# Reading a minibinder interface, residue by residue

The target is a STAS domain-containing protein from Pseudonocardia.

Target sequence: MVRFDGAELSVEVCSPGLRVVRMAGVLDRTTVCRLAGLLATQLARPGCGGHLVVDLGEVGFFATDDLGPLRQAREAARASGVSLHLAGVSARTSLLPVGVTGALAEFSLFDTVERAQQELVGGHAAVGVGGPRDR

Starting minibinder: MLTQKEAYKLAIKILKRLEKAVKKGISEEVAKKARKEFEKAGKEVKGIPDFQQPFFGIWVLKRILRAKDKKKAAKRALRLIRKAIRYFEKKL

This is the structural model for those sequences.
């Protein structure tokens, strides 16, 4: 667990090819950069592959809608063959600023980390069966 | 049903109350009462966007109550509460 200015960050390896980065506290301009930095560290580790899921379910307050650092992390992940996903914000969409919900909607979203695990692990197997790129 | 500005004013009011409670010291009894007020406020603003204060308030209470150094945790919490108040004040 890493603690920065009212945010806590942790990393959990849930399975081969799926890591969860959990954030708790306040998401602001400073802490979003620190979150992105941790994601970059995970991407640099040998054996990081498949999926990174950022769990925002314990973020108590969204003080910024500028998610540029996360978009950059997603591009870096994609360049390394890693898909970046967010989780844990769906239940609160009606309570968040429109700018925040708009920025979050640009990402692959799951209701919960548990749902992401089910779909990404099972979806990994199902991707081999799926049709052309119509999803 | 509240308007968006009424919801912001309610958020600020509740956050200022939380700030005062943290300054005086958070006990389990005070935290339980405050949590109920956050939940009630959440029901009043159902469907109004950008009313994040109930989740933040509960998070702050948990952090202080679980901390080894409650005084240090309270100082950190006050800084964040003030940030949240300023966020909503800018929206007015």
């Amino acid at each position: 667990m890493v603690r920065f200015d009212g945010a806590e960050l942790s990393v959990e390896v849930c399975s081969p090819g799926l890591r969860v980065v959990r954030m708790a506290g306040v998401l602001d301009r400073t802490t979003v950069c620190r979150l992105a930095g941790l994601l970059a560290t995970q991407l640099a580790r040998p054996g990081c592959g498949g999926h990174l899921v950022v769990d925002l379910g314990e973020v108590g307050f969204f003080a910024t809608d500028d998610l540029g650092p996360l978009r950059q992390a997603r591009e870096a992940a994609r360049a390394s063959g890693v898909s970046l996903h967010l989780a844990g914000v769906s239940a609160r969409t009606s309570l968040l600023p429109v700018g925040v919900t708009g920025a979050l909607a640009e990402f692959s979203l799951f209701d919960t980390v548990e749902r992401a695990q089910q779909e990404l692990v099972g979806g990994h197997a199902a991707v081999g069966v799926g049709g052309p790129r119509d999803r | 049903m509240l308007t968006q500005k009424e919801a912001y004013k309610l958020a600020i009011k509740i956050l200022k109350r939380l700030e005062k409670a943290v300054k005086k010291g958070i006990s389990e009894e005070v935290a339980k009462k405050a949590r109920k007020e956050f939940e009630k406020a959440g029901k009043e603003v159902k469907g109004i966007p950008d009313f994040q204060q109930p989740f933040f308030g509960i998070w702050v209470l948990k952090r202080i109550l679980r901390a080894k150094d409650k005084k240090k945790a309270a100082k950190r919490a006050l800084r964040l509460i003030r940030k949240a108040i300023r966020y909503f004040e800018k929206k007015l």

All structures and binding changes here are computer predictions, not lab measurements.

## The binder's Q52 and the loop before it

The first candidate makes two substitutions in the binder, I48M and Q52I. Loop residue I48 grazes target S94, while Q52, in helix 3, rests against target F61, F62, L96 and P97 and hydrogen-bonds to the F62 backbone. Against the starting design, predicted binding is weaker. No reliable pose emerges, perhaps partly because an isoleucine side chain cannot make that hydrogen bond.

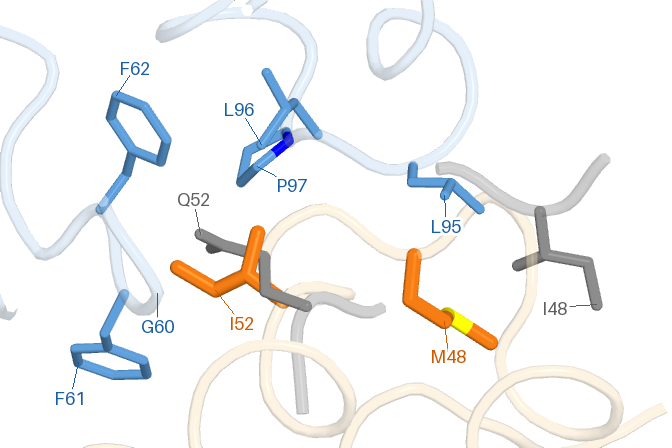
Q52I and I48M near target F61, F62 and P97, with old side chains gray, new ones orange and target residues blue. Each close-up shows one of several predicted models, with close polar atoms joined by dashes; some don't hold up in repeat predictions, and the text doesn't count them.

Next come F51Y and Q52S, changing the same glutamine and a loop residue whose backbone hydrogen-bonds to that of target L95. Relative to the start, the pair weakens the modelled interaction. The binder's placement is uncertain; serine may be too short to stand in for glutamine.

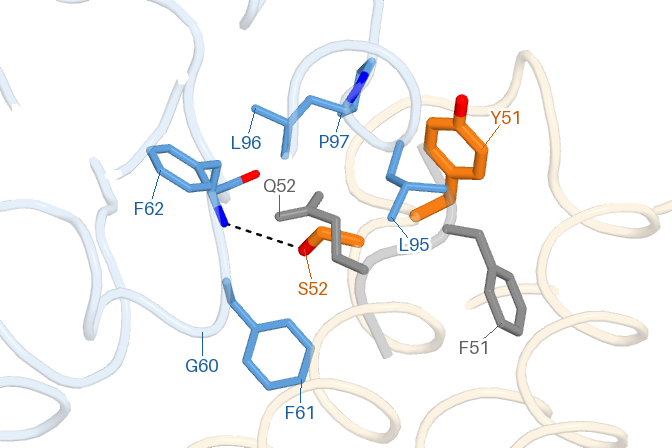
Q52S and F51Y beside target F61, F62 and L95.

D50S arrives with F55D. D50 makes backbone hydrogen bonds with target L95 and L96 and touches P97, while F55, in helix 3, lies against target G60 and R92. This variant is predicted to be a far weaker binder. It has no dependable pose, and trading a ring for a small charged group plausibly costs packing.

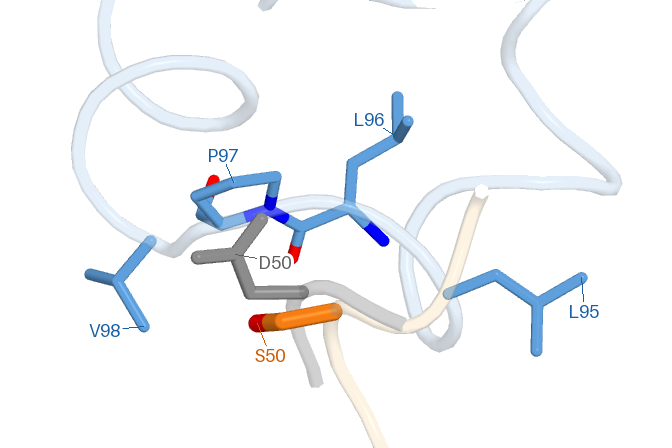
D50S alongside target L95, L96 and P97.

Q52Y and A84I alter two neighbors of target F61, in helices 3 and 4. With both present, the binder's hold is expected to stay about the same. The pose is different, with Y52 on target P97 and I84 on target G60, so the tie says little about their fit in the original arrangement. The start remains the best design so far.

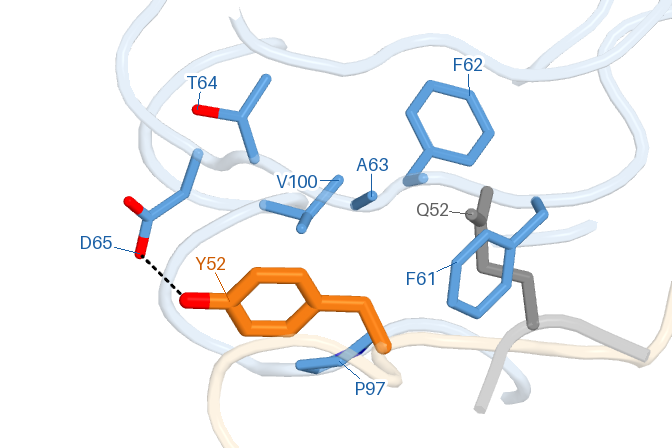
Q52Y near target F61, F62 and P97, with the old binder laid onto the new pose.

## Helix 3 and its neighbors

F51L and F56A replace the loop's partner for target L95 and a helix 3 ring lying on target G60 and F61. On this prediction, they would make binding far weaker. No clear pose results, but alanine would probably leave much of that surface uncovered.

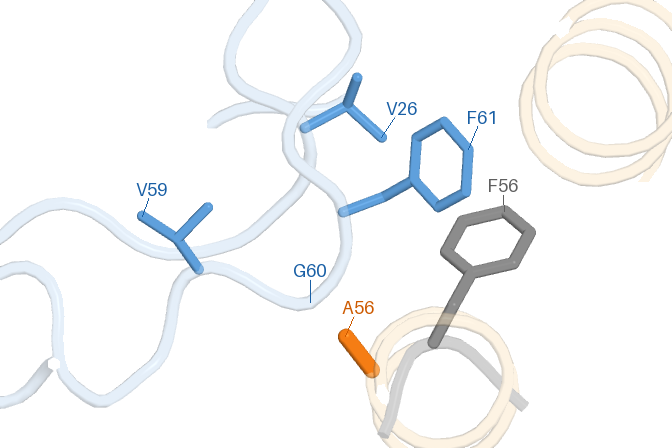
F56A by target G60 and F61, overlaid on the earlier design's pose.

Consider P49N and D50L. P49 brushes target S94, L95 and L96, next to the backbone bonds made by D50. Predicted affinity falls relative to the start. The new contacts cannot be trusted, though losing a rigid proline and a turn-friendly aspartate could unsettle the loop.

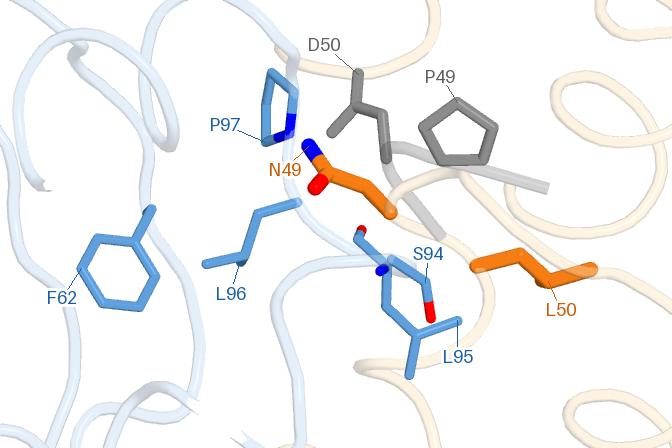
P49N and D50L near target S94 through P97, overlaid on the earlier design's pose.

I48T and F56Y add hydroxyl groups where the binder skims target S94 and covers target G60 and F61. Compared with the start, computed binding is weaker. The pose is unresolved; either position may be a poor home for added polarity.

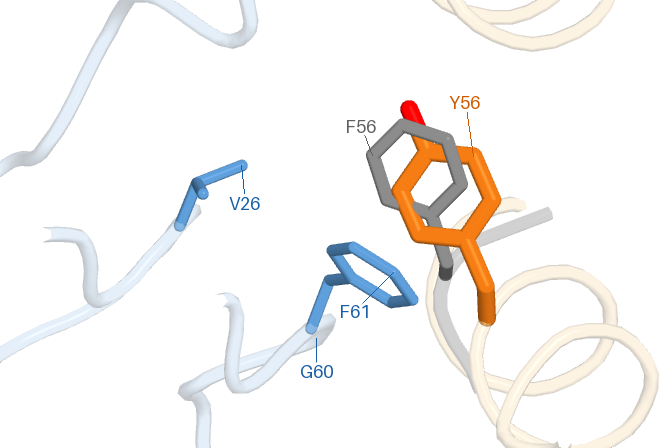
F56Y with target V26, G60 and F61.

F55Q replaces the ring on target G60 and R92, and R76E reverses a helix 4 positive charge close to target R3. Together they leave the predicted interaction about as strong as before, and neither is kept. Q55 touches only target R92, and E76 has no lasting partner. Relief of charge repulsion may offset lost packing.

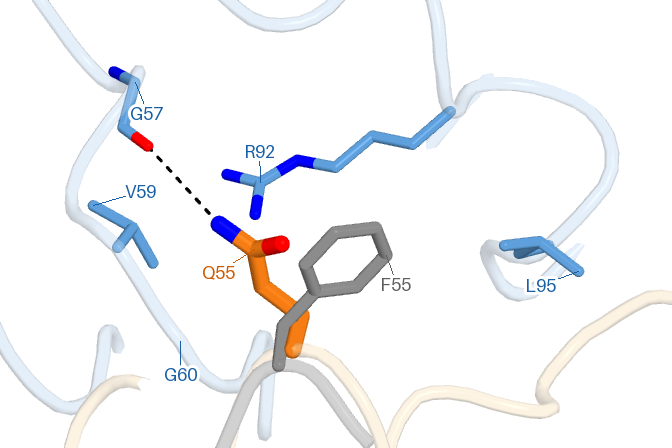
F55Q with target G60, R92 and L95.

D50F and F51L change the loop residues bonded to the target backbone, while R63E flips a helix 3 charge paired with target E8. The result is modelled as a far weaker binder. Its placement is unclear, but glutamate would likely repel target E8, on top of any disturbance to the loop.

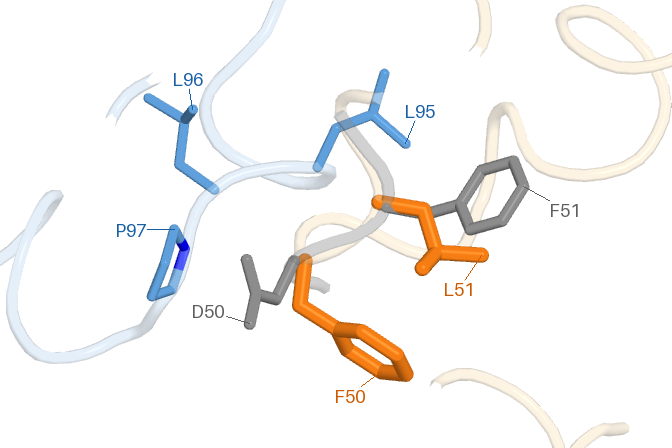
D50F and F51L near target L95 through P97, overlaid on the earlier design's pose.

D50L and F55L put leucines where the binder meets target L95 through P97 and target G60 and R92. With these in place, its grip is expected to loosen. There is no trustworthy pose to show which leucine is responsible.

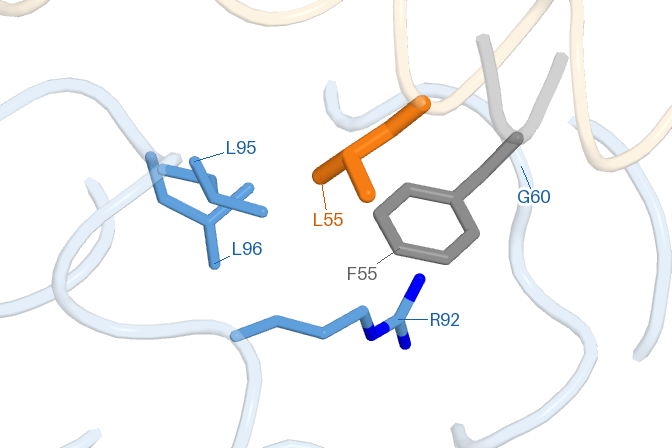
F55L beside target G60, R92 and L95.

F56I and F88Y change rings in helices 3 and 4 that both touch target F61, with F56 also covering target G60. On this prediction, binding would be far stronger, and both substitutions carry forward. I56 stays against target F61 and gains a backbone hydrogen bond to target G60, while Y88 has no persistent contact. Binder L80 and Y87 let go of target G6 and A63, respectively. The smaller isoleucine may let the backbones approach, though neither change is tested alone.

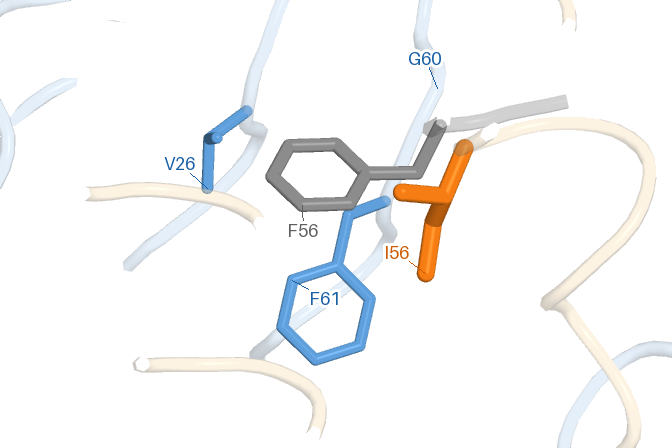
F56I facing target V26, G60 and F61.

## The binder's loop and R63

Consider I48F and D50E. I48 lightly touches target S94 and L95, and D50 still bonds to the backbone of target L95 and L96. Relative to the best design so far, predicted affinity drops sharply. The pose shifts, leaving F48 without a stable contact and E50 just grazing target P97. Helix 4 gains some packing, but binder positions 50, 51 and 56 lose their backbone bonds to the target, which may outweigh it.

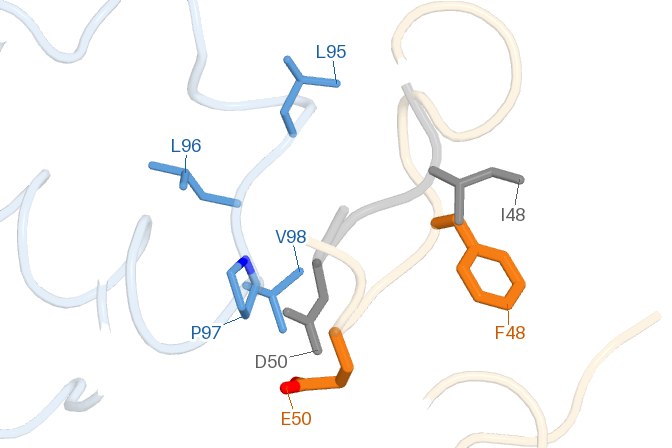
D50E and I48F near target L95 through V98.

D50S, R63P and R79A change that same aspartate, the salt bridge to target E8, and a faint helix 4 contact with target D5. Against the best design so far, modelled binding is far weaker. No convincing pose appears; proline cannot form the salt bridge and may also distort helix 3.

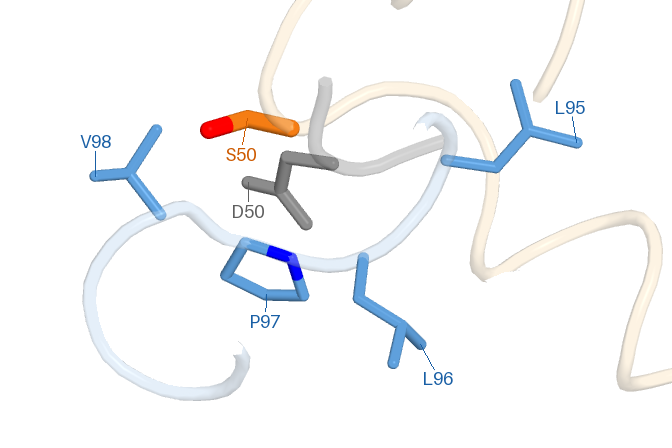
D50S near target L95 through V98, overlaid on the earlier design's pose.

The next candidate combines R63A, A84S and R86M. R63 pairs with target E8, A84 sits against target F61, and R86, in helix 4, has no regular partner. The trio greatly weakens the predicted interaction. The pose is uncertain, but a lost charge pair and a hydroxyl beside target F61 are both plausible costs.

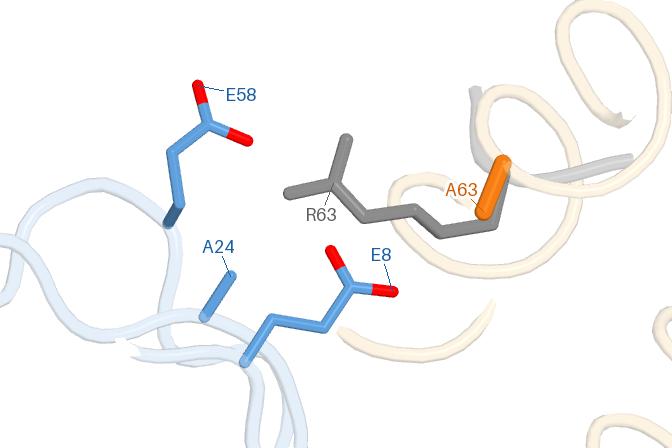
R63A near target E8, A24 and E58, overlaid on the earlier design's pose.

D50L and I56L alter residues that bond to the target backbone, the first at L95 and L96, the second at G60. This variant is computed to be a far weaker binder. It cannot be placed reliably. Every candidate containing D50L has fared worse, which casts suspicion on it without clearing I56L.

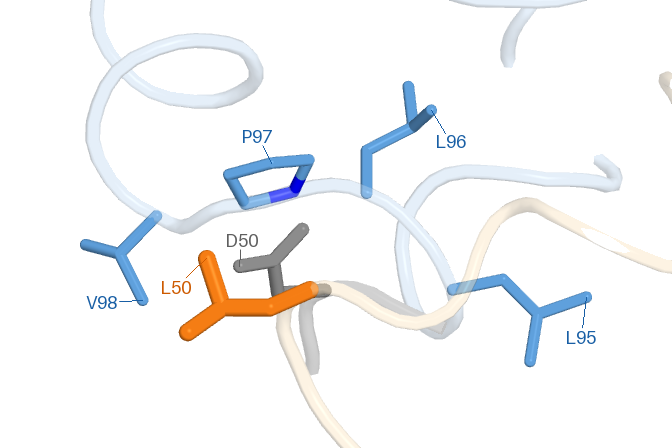
D50L alongside target L95, L96 and P97.

## The face formed by helices 3 and 4

Q53F changes a helix 3 residue with no lasting target contact, and I56F restores the original ring where isoleucine meets target G60 and F61. With both present, the hold is expected to tighten greatly, and this becomes the best design so far. The pose shifts: F53 grazes target F61, F56 covers target G60 and F61, W59 touches and hydrogen-bonds to target E58, and R76 reaches target E8. Meanwhile, D50 loses its backbone bonds and P49 leaves target V98. The gain may come from reseating the binder, so the best residue at 56 probably depends on its neighbors.

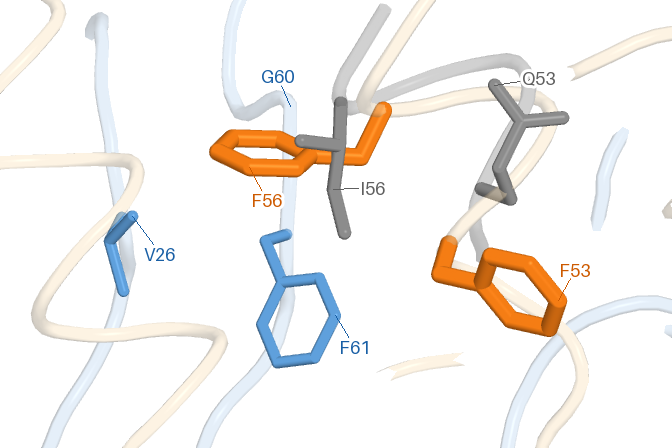
I56F and Q53F with target V26, G60 and F61.

W59Y, R76D and L80R follow. W59, in helix 3, lies on target G25, E58 and G60. In helix 4, R76 pairs with target E8 but sits near the like-charged target R3, and L80 touches target G6, G25 and V26. On this prediction, binding would be stronger, and all three are kept. Y59 hydrogen-bonds to the backbone of target G25 and E58. D76 forms a salt bridge with target R3, though it lies near target E8, while R80 pairs with that glutamate and bonds to the backbone of target G6. Better charge matching and new hydrogen bonds may both contribute.

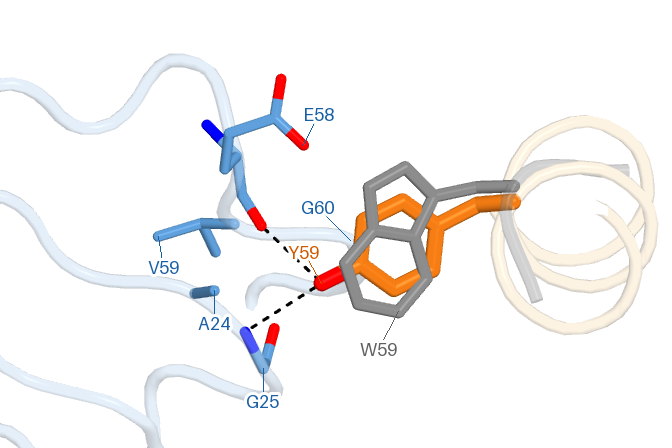
W59Y among target G25, E58, V59 and G60.

Consider F51W and F56W. F51 leans on target L95 and bonds to its backbone, while F56 fits against target V26, G60 and F61. Predicted affinity is far lower than for the best design so far. No credible pose is found, and tryptophan may be too bulky at one or both sites.

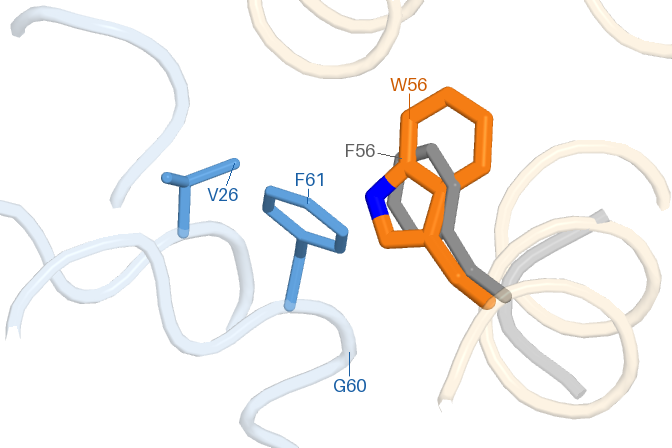
F56W beside target V26, G60 and F61.

F55Y adds a hydroxyl to the ring on target R92 and L95, and Y87F removes one from a helix 4 ring on target F61 and A63. Against the best design so far, computed binding is far weaker. F87 keeps its contacts, but Y55 retains only target L95. Binder F56 loses target V26 and R79 its salt bridge to target D5, although K83 gains a bond to that residue's backbone. These modest changes do not fully explain so large a drop.

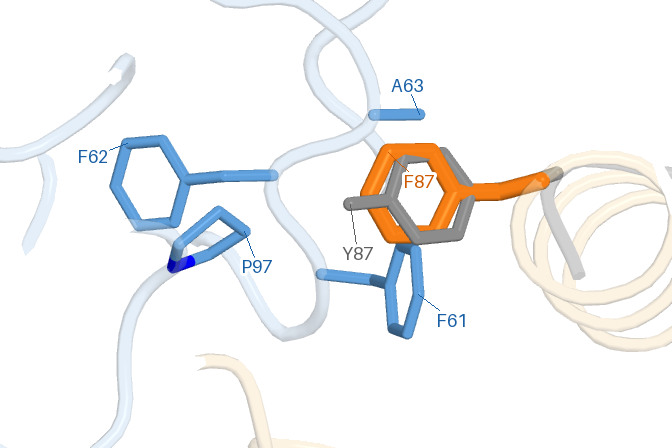
Y87F with target F61, F62 and A63.

## The whole interface

The best design overall carries Q53F, W59Y, R76D, L80R and F88Y. It is predicted to bind far more strongly than the start, with a confidently modelled interface.

Final sequence: MLTQKEAYKLAIKILKRLEKAVKKGISEEVAKKARKEFEKAGKEVKGIPDFQFPFFGIYVLKRILRAKDKKKAAKDALRRIRKAIRYYEKKL

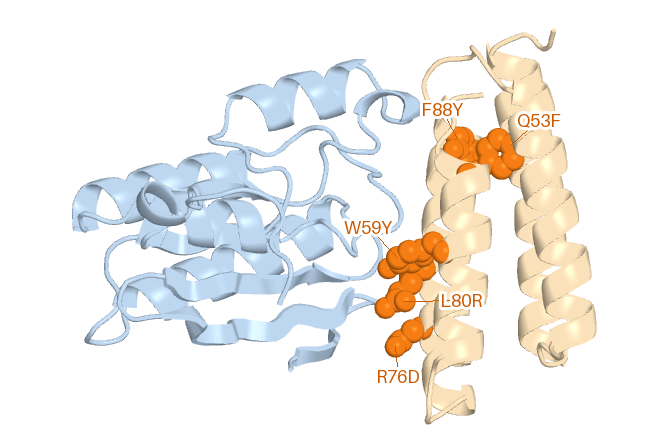
The final complex, with the target pale blue, the binder pale orange and side chains that differ from the start as orange spheres.

Because substitutions always come in groups, single-position preferences are inferences. The predictions favor surrounding target F61 with the binder's rings at F56, Y87 and Y88, a small A84, and F53 at the edge. They favor glutamine at binder position 52 to reach the backbone of target F62, phenylalanines at 51 and 55 against target L95, and tyrosine at 59 to bond with the backbone of target G25 and E58.

Around that core, they favor complementary charges: binder R63 and R80 for target E8, binder D76 for target R3, and binder R79 and K83 for the target's D5 and D28 patch. The changes to avoid are those found in candidates with weaker predicted binding: replacing the binder's D50, F51 or R63, putting serine or isoleucine at 52, putting alanine, leucine, tyrosine or tryptophan at 56, and combining F55Y with Y87F.